# Mutations in a minibinder against DNA-deoxyinosine glycosylase

The target is a bacterial DNA-deoxyinosine glycosylase.

Target sequence: MVKSFQPIITDYSKILILGSMPGEVSLAKHEYYGNPRNKFWRIFYSLMNMEYQVEYEKRYANLLECGWALWDVILSCERQGSLDINIKNAISNDFKELYRRFPGLKIIAFNGTKAYDIYRRQVGLDLKDDLVYHVLPSTSPANTMTFEMKLEKWRVLTQYRFSE

Starting binder sequence: MNREDAWRKLLLLLRHSAHTSHEERGGKIDYIMSEAREEFSKYLSQEEVDRILSELEEIKRLDDEGAKRRLLELAREVFAVLRQ

Co-folded model of the target and the binder:
Amino acid sequence: MVKSFQPIITDYSKILILGSMPGEVSLAKHEYYGNPRNKFWRIFYSLMNMEYQVEYEKRYANLLECGWALWDVILSCERQGSLDINIKNAISNDFKELYRRFPGLKIIAFNGTKAYDIYRRQVGLDLKDDLVYHVLPSTSPANTMTFEMKLEKWRVLTQYRFSE
Amino acid sequence: MNREDAWRKLLLLLRHSAHTSHEERGGKIDYIMSEAREEFSKYLSQEEVDRILSELEEIKRLDDEGAKRRLLELAREVFAVLRQ
């Protein structure tokens, strides 16, 4: 059994990024998207036009400053290795409680289709009426889409910086 | 970074620390203390930095509910500074 991380979030967060479950490297480091081959942080810094930070804590501080938050859909599961296809017996995090504690969340962006599929089945898309959902290409190294293609798809999130 | 940015970053980190698990909170507070000594000190007075460090040391000794309450109280004080 593996367990996911606590959310990185404040009352200012507007955009919640949801993966399915952290990979083995991320779990070992205790860092969201800790695998150097995961493109998430590079995408984030490119989208926000900010200088990349080597220190993890500076990265999530920058992410919070931009009104983003991080979590995963799965609280606990059984998984052999790091691949999403190997996830079994997933227990989802409590999103009803999350949305009660952080009512300012408006945008849910799924990092990959697996996160979306589990959330849709176990949580549902009507738990909070004012949410906007995006399903984005996974930043995991298992997704072989080029960095430029991923970046272009993820760019949809920048429209919300202007409206806020 | 400037003085307002330093206070805003502190505010966000305090609020995040209040909402994390008690088990992880100590590490989050340690990071804030390190930033206060090394980065915020460039923009905040020594008196302000010393106060922040002192408050955080006290908070590290509290139980889960006490730490959360005190972090949110400190965050409200920082927010009041930002509204000036």

All structures and binding outcomes here are computer predictions, judged by a model's interface score rather than measured.

## Mutant 1: E24K

What happens when the binder's Glu24, in helix 2, becomes lysine?

Result: The mutant is inferior by the score to the starting design, which remains the parent, the design on which the next mutation is made. The mutation reverses a charge while keeping a long, flexible side chain. Neither binder is placed reliably on the target, so no particular contact can be blamed.

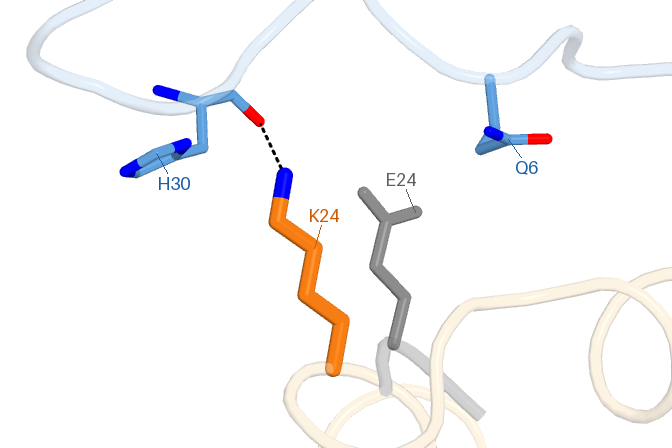
E24K is shown with the target's Gln6 and His30, with the old side chain in gray, the new one in orange and target residues in blue. Only one of the repeated predictions is pictured each time, with dashes for its possible hydrogen bonds; some don't hold up in repeat predictions, and the text doesn't count them.

## Mutant 2: H19M

How does the binder fare with methionine in place of His19, in helix 1?

Result: By the score, it is inferior to the parent, and His19 stays. Methionine replaces a ring that can donate and accept hydrogen bonds with a flexible, nonpolar chain. Whether that matters at the interface is unclear, because the binding arrangement is uncertain with either residue.

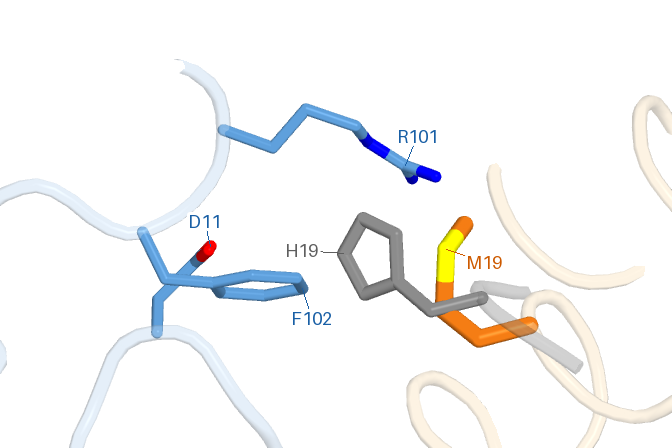
H19M is shown with the target's Asp11, Arg101 and Phe102.

## Mutant 3: L12F

What if Leu12, in the binder's first helix, is changed to phenylalanine?

Result: Phenylalanine is inferior to leucine by the score and is not kept. The position stays hydrophobic, but a branched side chain gives way to a larger, flat ring. Neither predicted complex is dependable enough to show whether the ring has room.

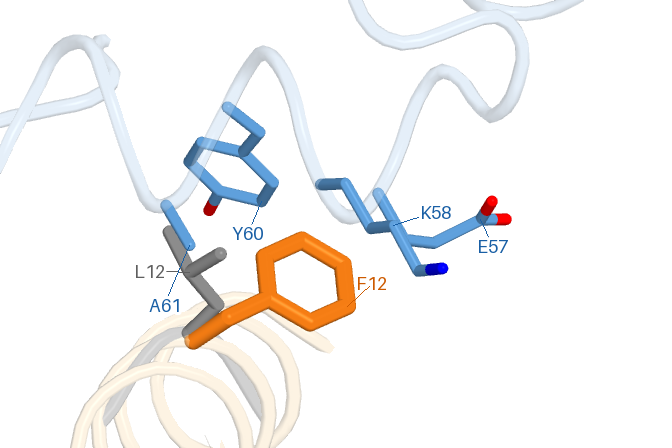
L12F is shown with the target's Glu57, Lys58, Tyr60 and Ala61, with the old binder superimposed on the new pose.

## Mutant 4: E24N

What does asparagine do in place of the binder's Glu24?

Result: It gives a mutant that is inferior by the score, so the parent is unchanged. This mutation shortens the helix 2 side chain and removes its charge. Since lysine also loses to glutamate, the negative charge may be useful here, though there are no trustworthy contacts to support that inference.

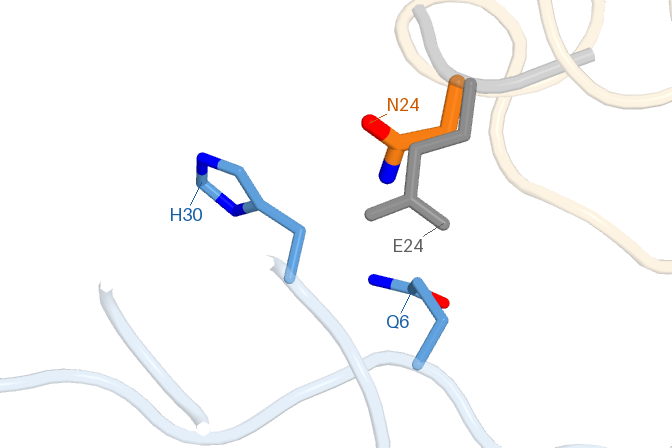
E24N is shown with the target's Gln6 and His30.

## Mutant 5: K28M

What follows from replacing Lys28, in the binder's second helix, with methionine?

Result: The parent is superior by the score and keeps its lysine. Methionine has much of lysine's length but lacks its charged tip. The binder's position on the target is unresolved before and after, which leaves the loss unexplained.

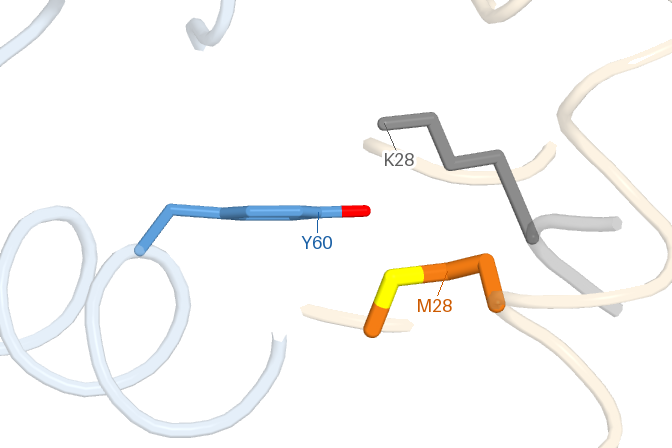
K28M is shown with the target's Tyr60.

## Mutant 6: E35Y

How does tyrosine compare with the binder's Glu35, farther along helix 2?

Result: The score ranks the mutant as inferior, and Glu35 is retained. An acidic side chain capable of salt bridges becomes a bulky, neutral aromatic one. With no reliable structure for either complex, the outcome cannot be traced to charge or to size.

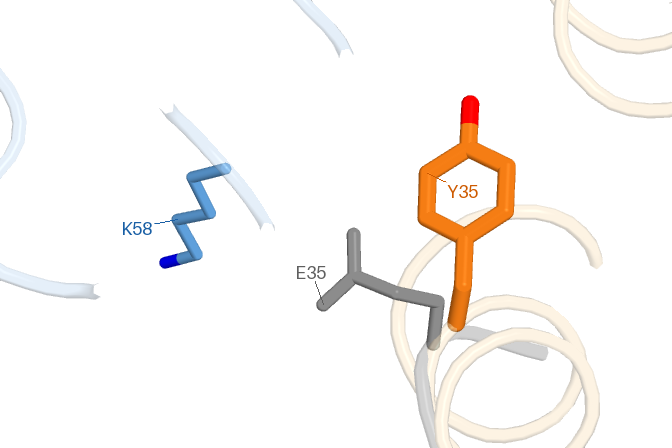
E35Y is shown with the target's Lys58.

## Mutant 7: K28L

What if the binder's Lys28 becomes leucine?

Result: This mutant is inferior by the score and is set aside. Leucine generally suits a helix, yet like methionine it does worse than lysine at this helix 2 position. A charged or polar side chain may be preferred, but the docking is too uncertain to say why.

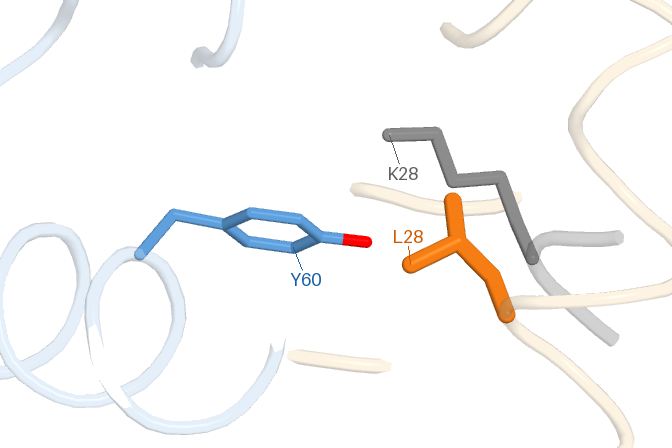
K28L is shown with the target's Tyr60.

## Mutant 8: Y31F

What happens when Tyr31, in the binder's helix 2, becomes phenylalanine?

Result: The mutant is far superior by the score and becomes the parent. Whereas the starting design has no dependable placement, this binder settles onto the target, with Phe31 lying against Glu57 and Lys58 in a target helix.

Both target residues have charged tips, but their hydrocarbon stems offer a surface for a nonpolar ring. The mutation removes only tyrosine's hydroxyl group. A reasonable inference is that a polar group fits poorly here, perhaps because it would give up water without finding a good hydrogen bond partner.

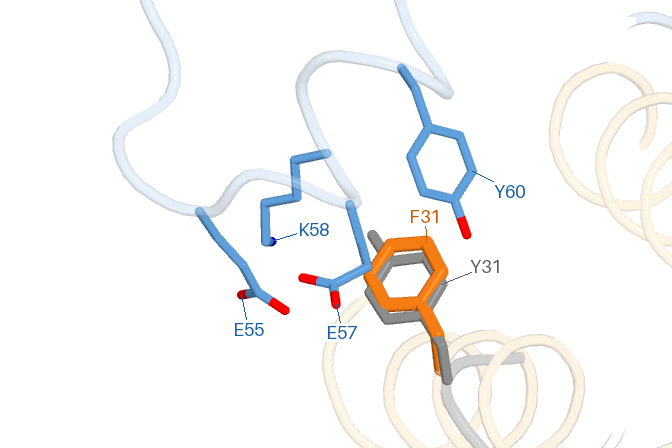
Y31F is shown with the target's Glu55, Glu57, Lys58 and Tyr60.

## Mutant 9: H16Y

What is the effect of exchanging His16, in the binder's helix 1, for tyrosine?

Result: The two designs are about level by the score, so the parent keeps histidine. His16 rests against the target's Ile8, Tyr60 and Leu64 and makes a hydrogen bond to the backbone of its Ile9. Tyrosine preserves the packing but loses that bond.

Elsewhere, the binder's Arg15 loses a salt bridge to the target's Asp11, and the binder's Ser21 loses contact with the target's Gln6. The contacts do not explain why these losses cost so little, although covering the hydrophobic patch with a ring may be what matters most.

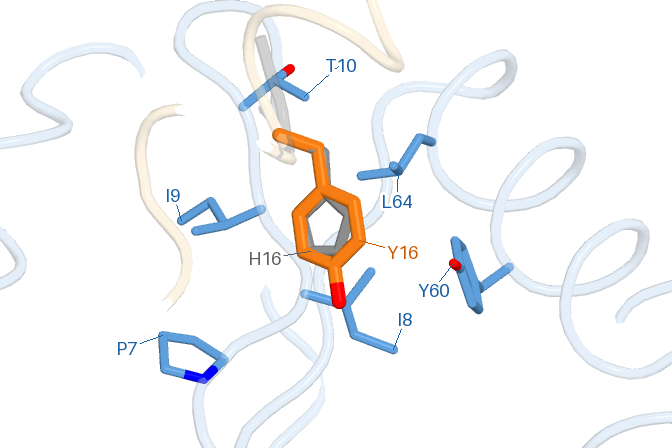
H16Y is shown with the target's Pro7, Ile8, Ile9, Thr10, Tyr60 and Leu64.

## Mutant 10: S34R

How does the binder respond to arginine in place of Ser34, in helix 2?

Result: Arginine is superior by the score, and S34R joins Y31F in the parent. Serine makes no lasting contact with the target, while Arg34 forms a salt bridge with Glu55 in a target loop. The position lies about one helical turn from the binder's Phe31. The gain probably comes from a long, positive side chain reaching an acidic group that serine is too short to engage.

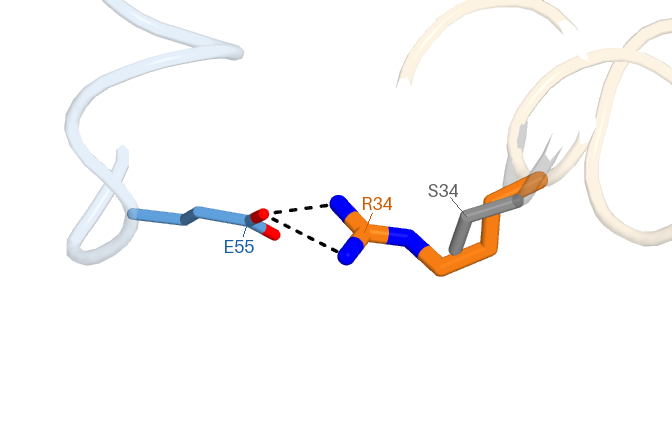
S34R is shown with the target's Glu55.

## Mutant 11: E35M

What does methionine do in place of Glu35, in the binder's second helix?

Result: The score is essentially unchanged, and the mutation is not carried forward. Glu35 forms a salt bridge with the target's Lys58, which methionine only grazes. The bridge therefore seems to add little to predicted binding, as often happens when water competes for charged groups. Tyrosine's earlier loss here, on a different parent, cautions against assuming that any residue will do.

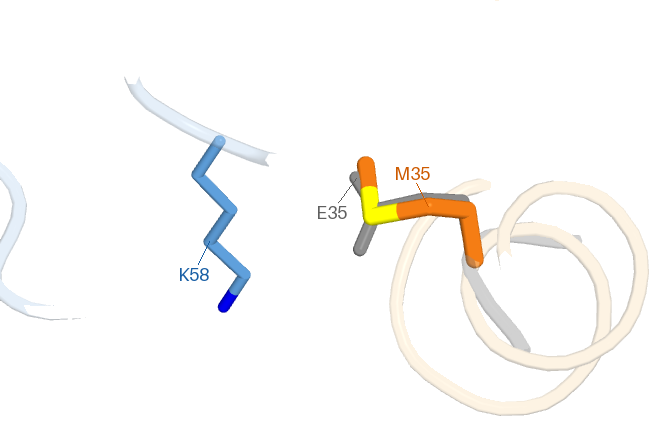
E35M is shown with the target's Lys58.

## Mutant 12: S21L

What if Ser21, in the loop between the binder's first two helices, becomes leucine?

Result: By the score, the mutant is far inferior, and serine stays. Ser21 sits against the target's Gln6, but with leucine the whole binder can no longer be placed with confidence. The larger, nonpolar side chain may crowd this polar contact or disturb the turn between the helices. The predictions do not distinguish these possibilities.

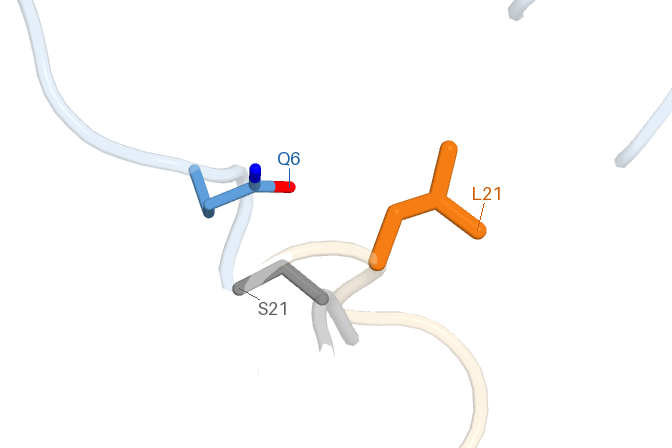
S21L is shown with the target's Gln6.

## Mutant 13: F31H

How does histidine compare with Phe31 in the binder's helix 2?

Result: Histidine is inferior by a wide margin on the score, so the parent stands. Phenylalanine's packing against the target's Glu57 and Lys58 gives way to an uncertain binding arrangement. Histidine is also aromatic, but it is smaller and more polar, which suggests that a ring alone is not enough for this surface.

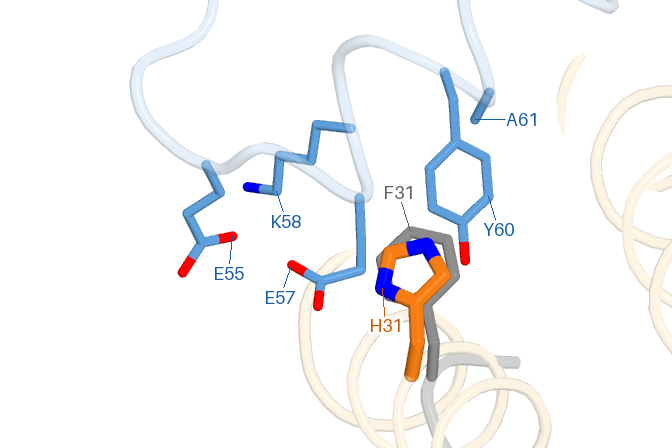
F31H is shown with the target's Glu55, Glu57, Lys58, Tyr60 and Ala61.

## Mutant 14: F31Y

What happens if the binder's Phe31 returns to tyrosine, now that Arg34 is present?

Result: The mutant is far inferior by the score, and Phe31 is kept. Tyr31 still touches the target's Glu57 but no longer lies against its Lys58. The binder's Arg34 also comes close to that lysine, bringing like charges together.

Repulsion could contribute, but tyrosine does poorly without Arg34 too. Taken with the histidine result, the simpler inference is that position 31 needs a ring free of polar groups.

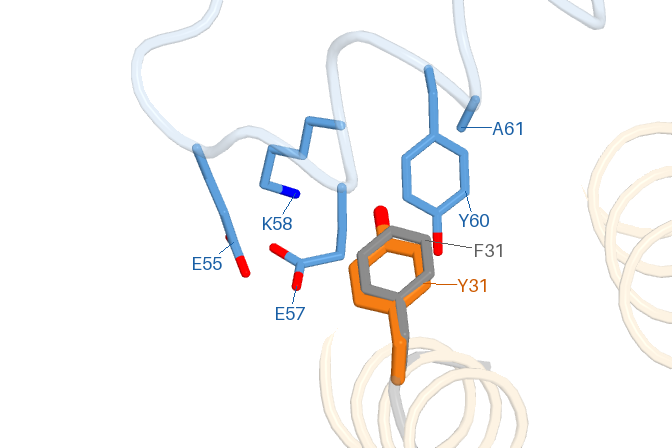
F31Y is shown with the target's Glu55, Glu57, Lys58, Tyr60 and Ala61.

## Mutant 15: R15N

What follows from changing Arg15, in the binder's helix 1, to asparagine?

Result: The score rates this mutant as far superior, and it becomes the parent. Arg15 only brushes Thr10 and Asp11 in a target loop. Asn15 fits against both and hydrogen bonds to the backbone and side chain of Asp11. A turn along the helix, the binder's His19 also gains packing against Asp11.

Arginine might look like the natural partner for an aspartate, but opposite charges do not guarantee a good fit. The shorter amide appears to match this loop's geometry better and may let the helix sit closer.

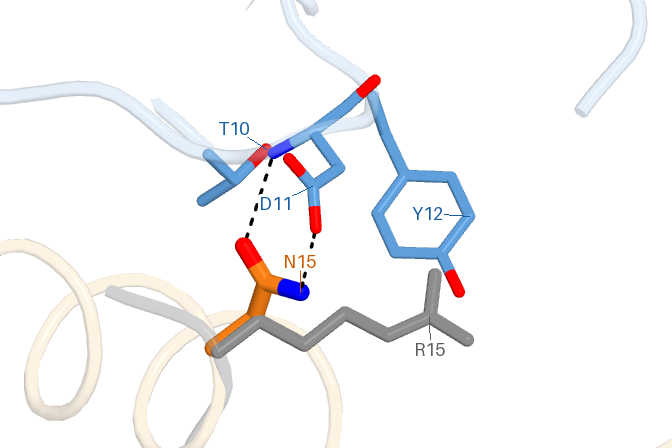
R15N is shown with the target's Thr10, Asp11 and Tyr12.

## R15N, Y31F and S34R together

The best design overall carries R15N, Y31F and S34R. It is far superior to the starting design by the score, and its interface is predicted with confidence.

Final binder sequence: MNREDAWRKLLLLLNHSAHTSHEERGGKIDFIMREAREEFSKYLSQEEVDRILSELEEIKRLDDEGAKRRLLELAREVFAVLRQ

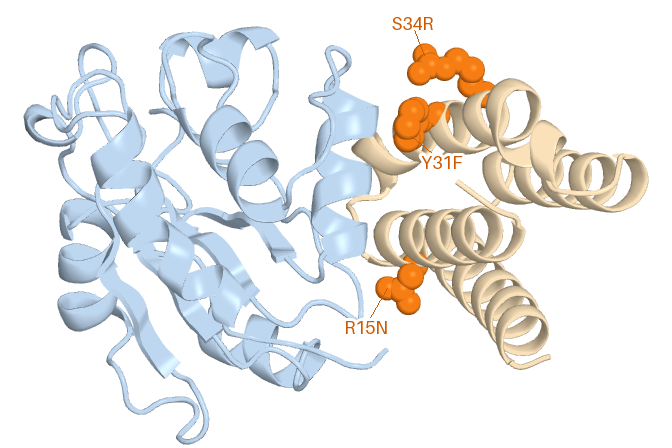
The whole complex is shown with the target in pale blue, the binder in pale orange and the side chains from R15N, Y31F and S34R as orange spheres.

## What does this target want from a binder?

Along helix 1, the predictions favor nonpolar packing beside well-placed hydrogen bonds. The binder's Leu11 and Leu12 meet the target's Tyr12, and its Leu13 meets the target's Ala61. A short amide at position 15 engages the target's Asp11. Position 16 takes either histidine or tyrosine against the target's Ile8 and Leu64, while the binder's His19 contacts the target's Asp11, Arg101 and Phe102.

On helix 2, they favor phenylalanine at position 31, against the target's Glu57 and Lys58, and a long, positive side chain at position 34, paired with the target's Glu55. Arg34 lies near the target's Lys58 even in the best design, so that proximity seems tolerable. The binder's Glu24 touches the target's Gln6 and hydrogen bonds to its His30, whereas the salt bridge from the binder's Glu35 appears dispensable.

The predictions most strongly disfavor a polar ring at binder position 31 and leucine in place of the small loop residue Ser21. They also weigh against the replacements tried for Leu12, His19, Glu24 and Lys28, and against tyrosine at position 35, although those comparisons come from binders with no reliable placement on the target.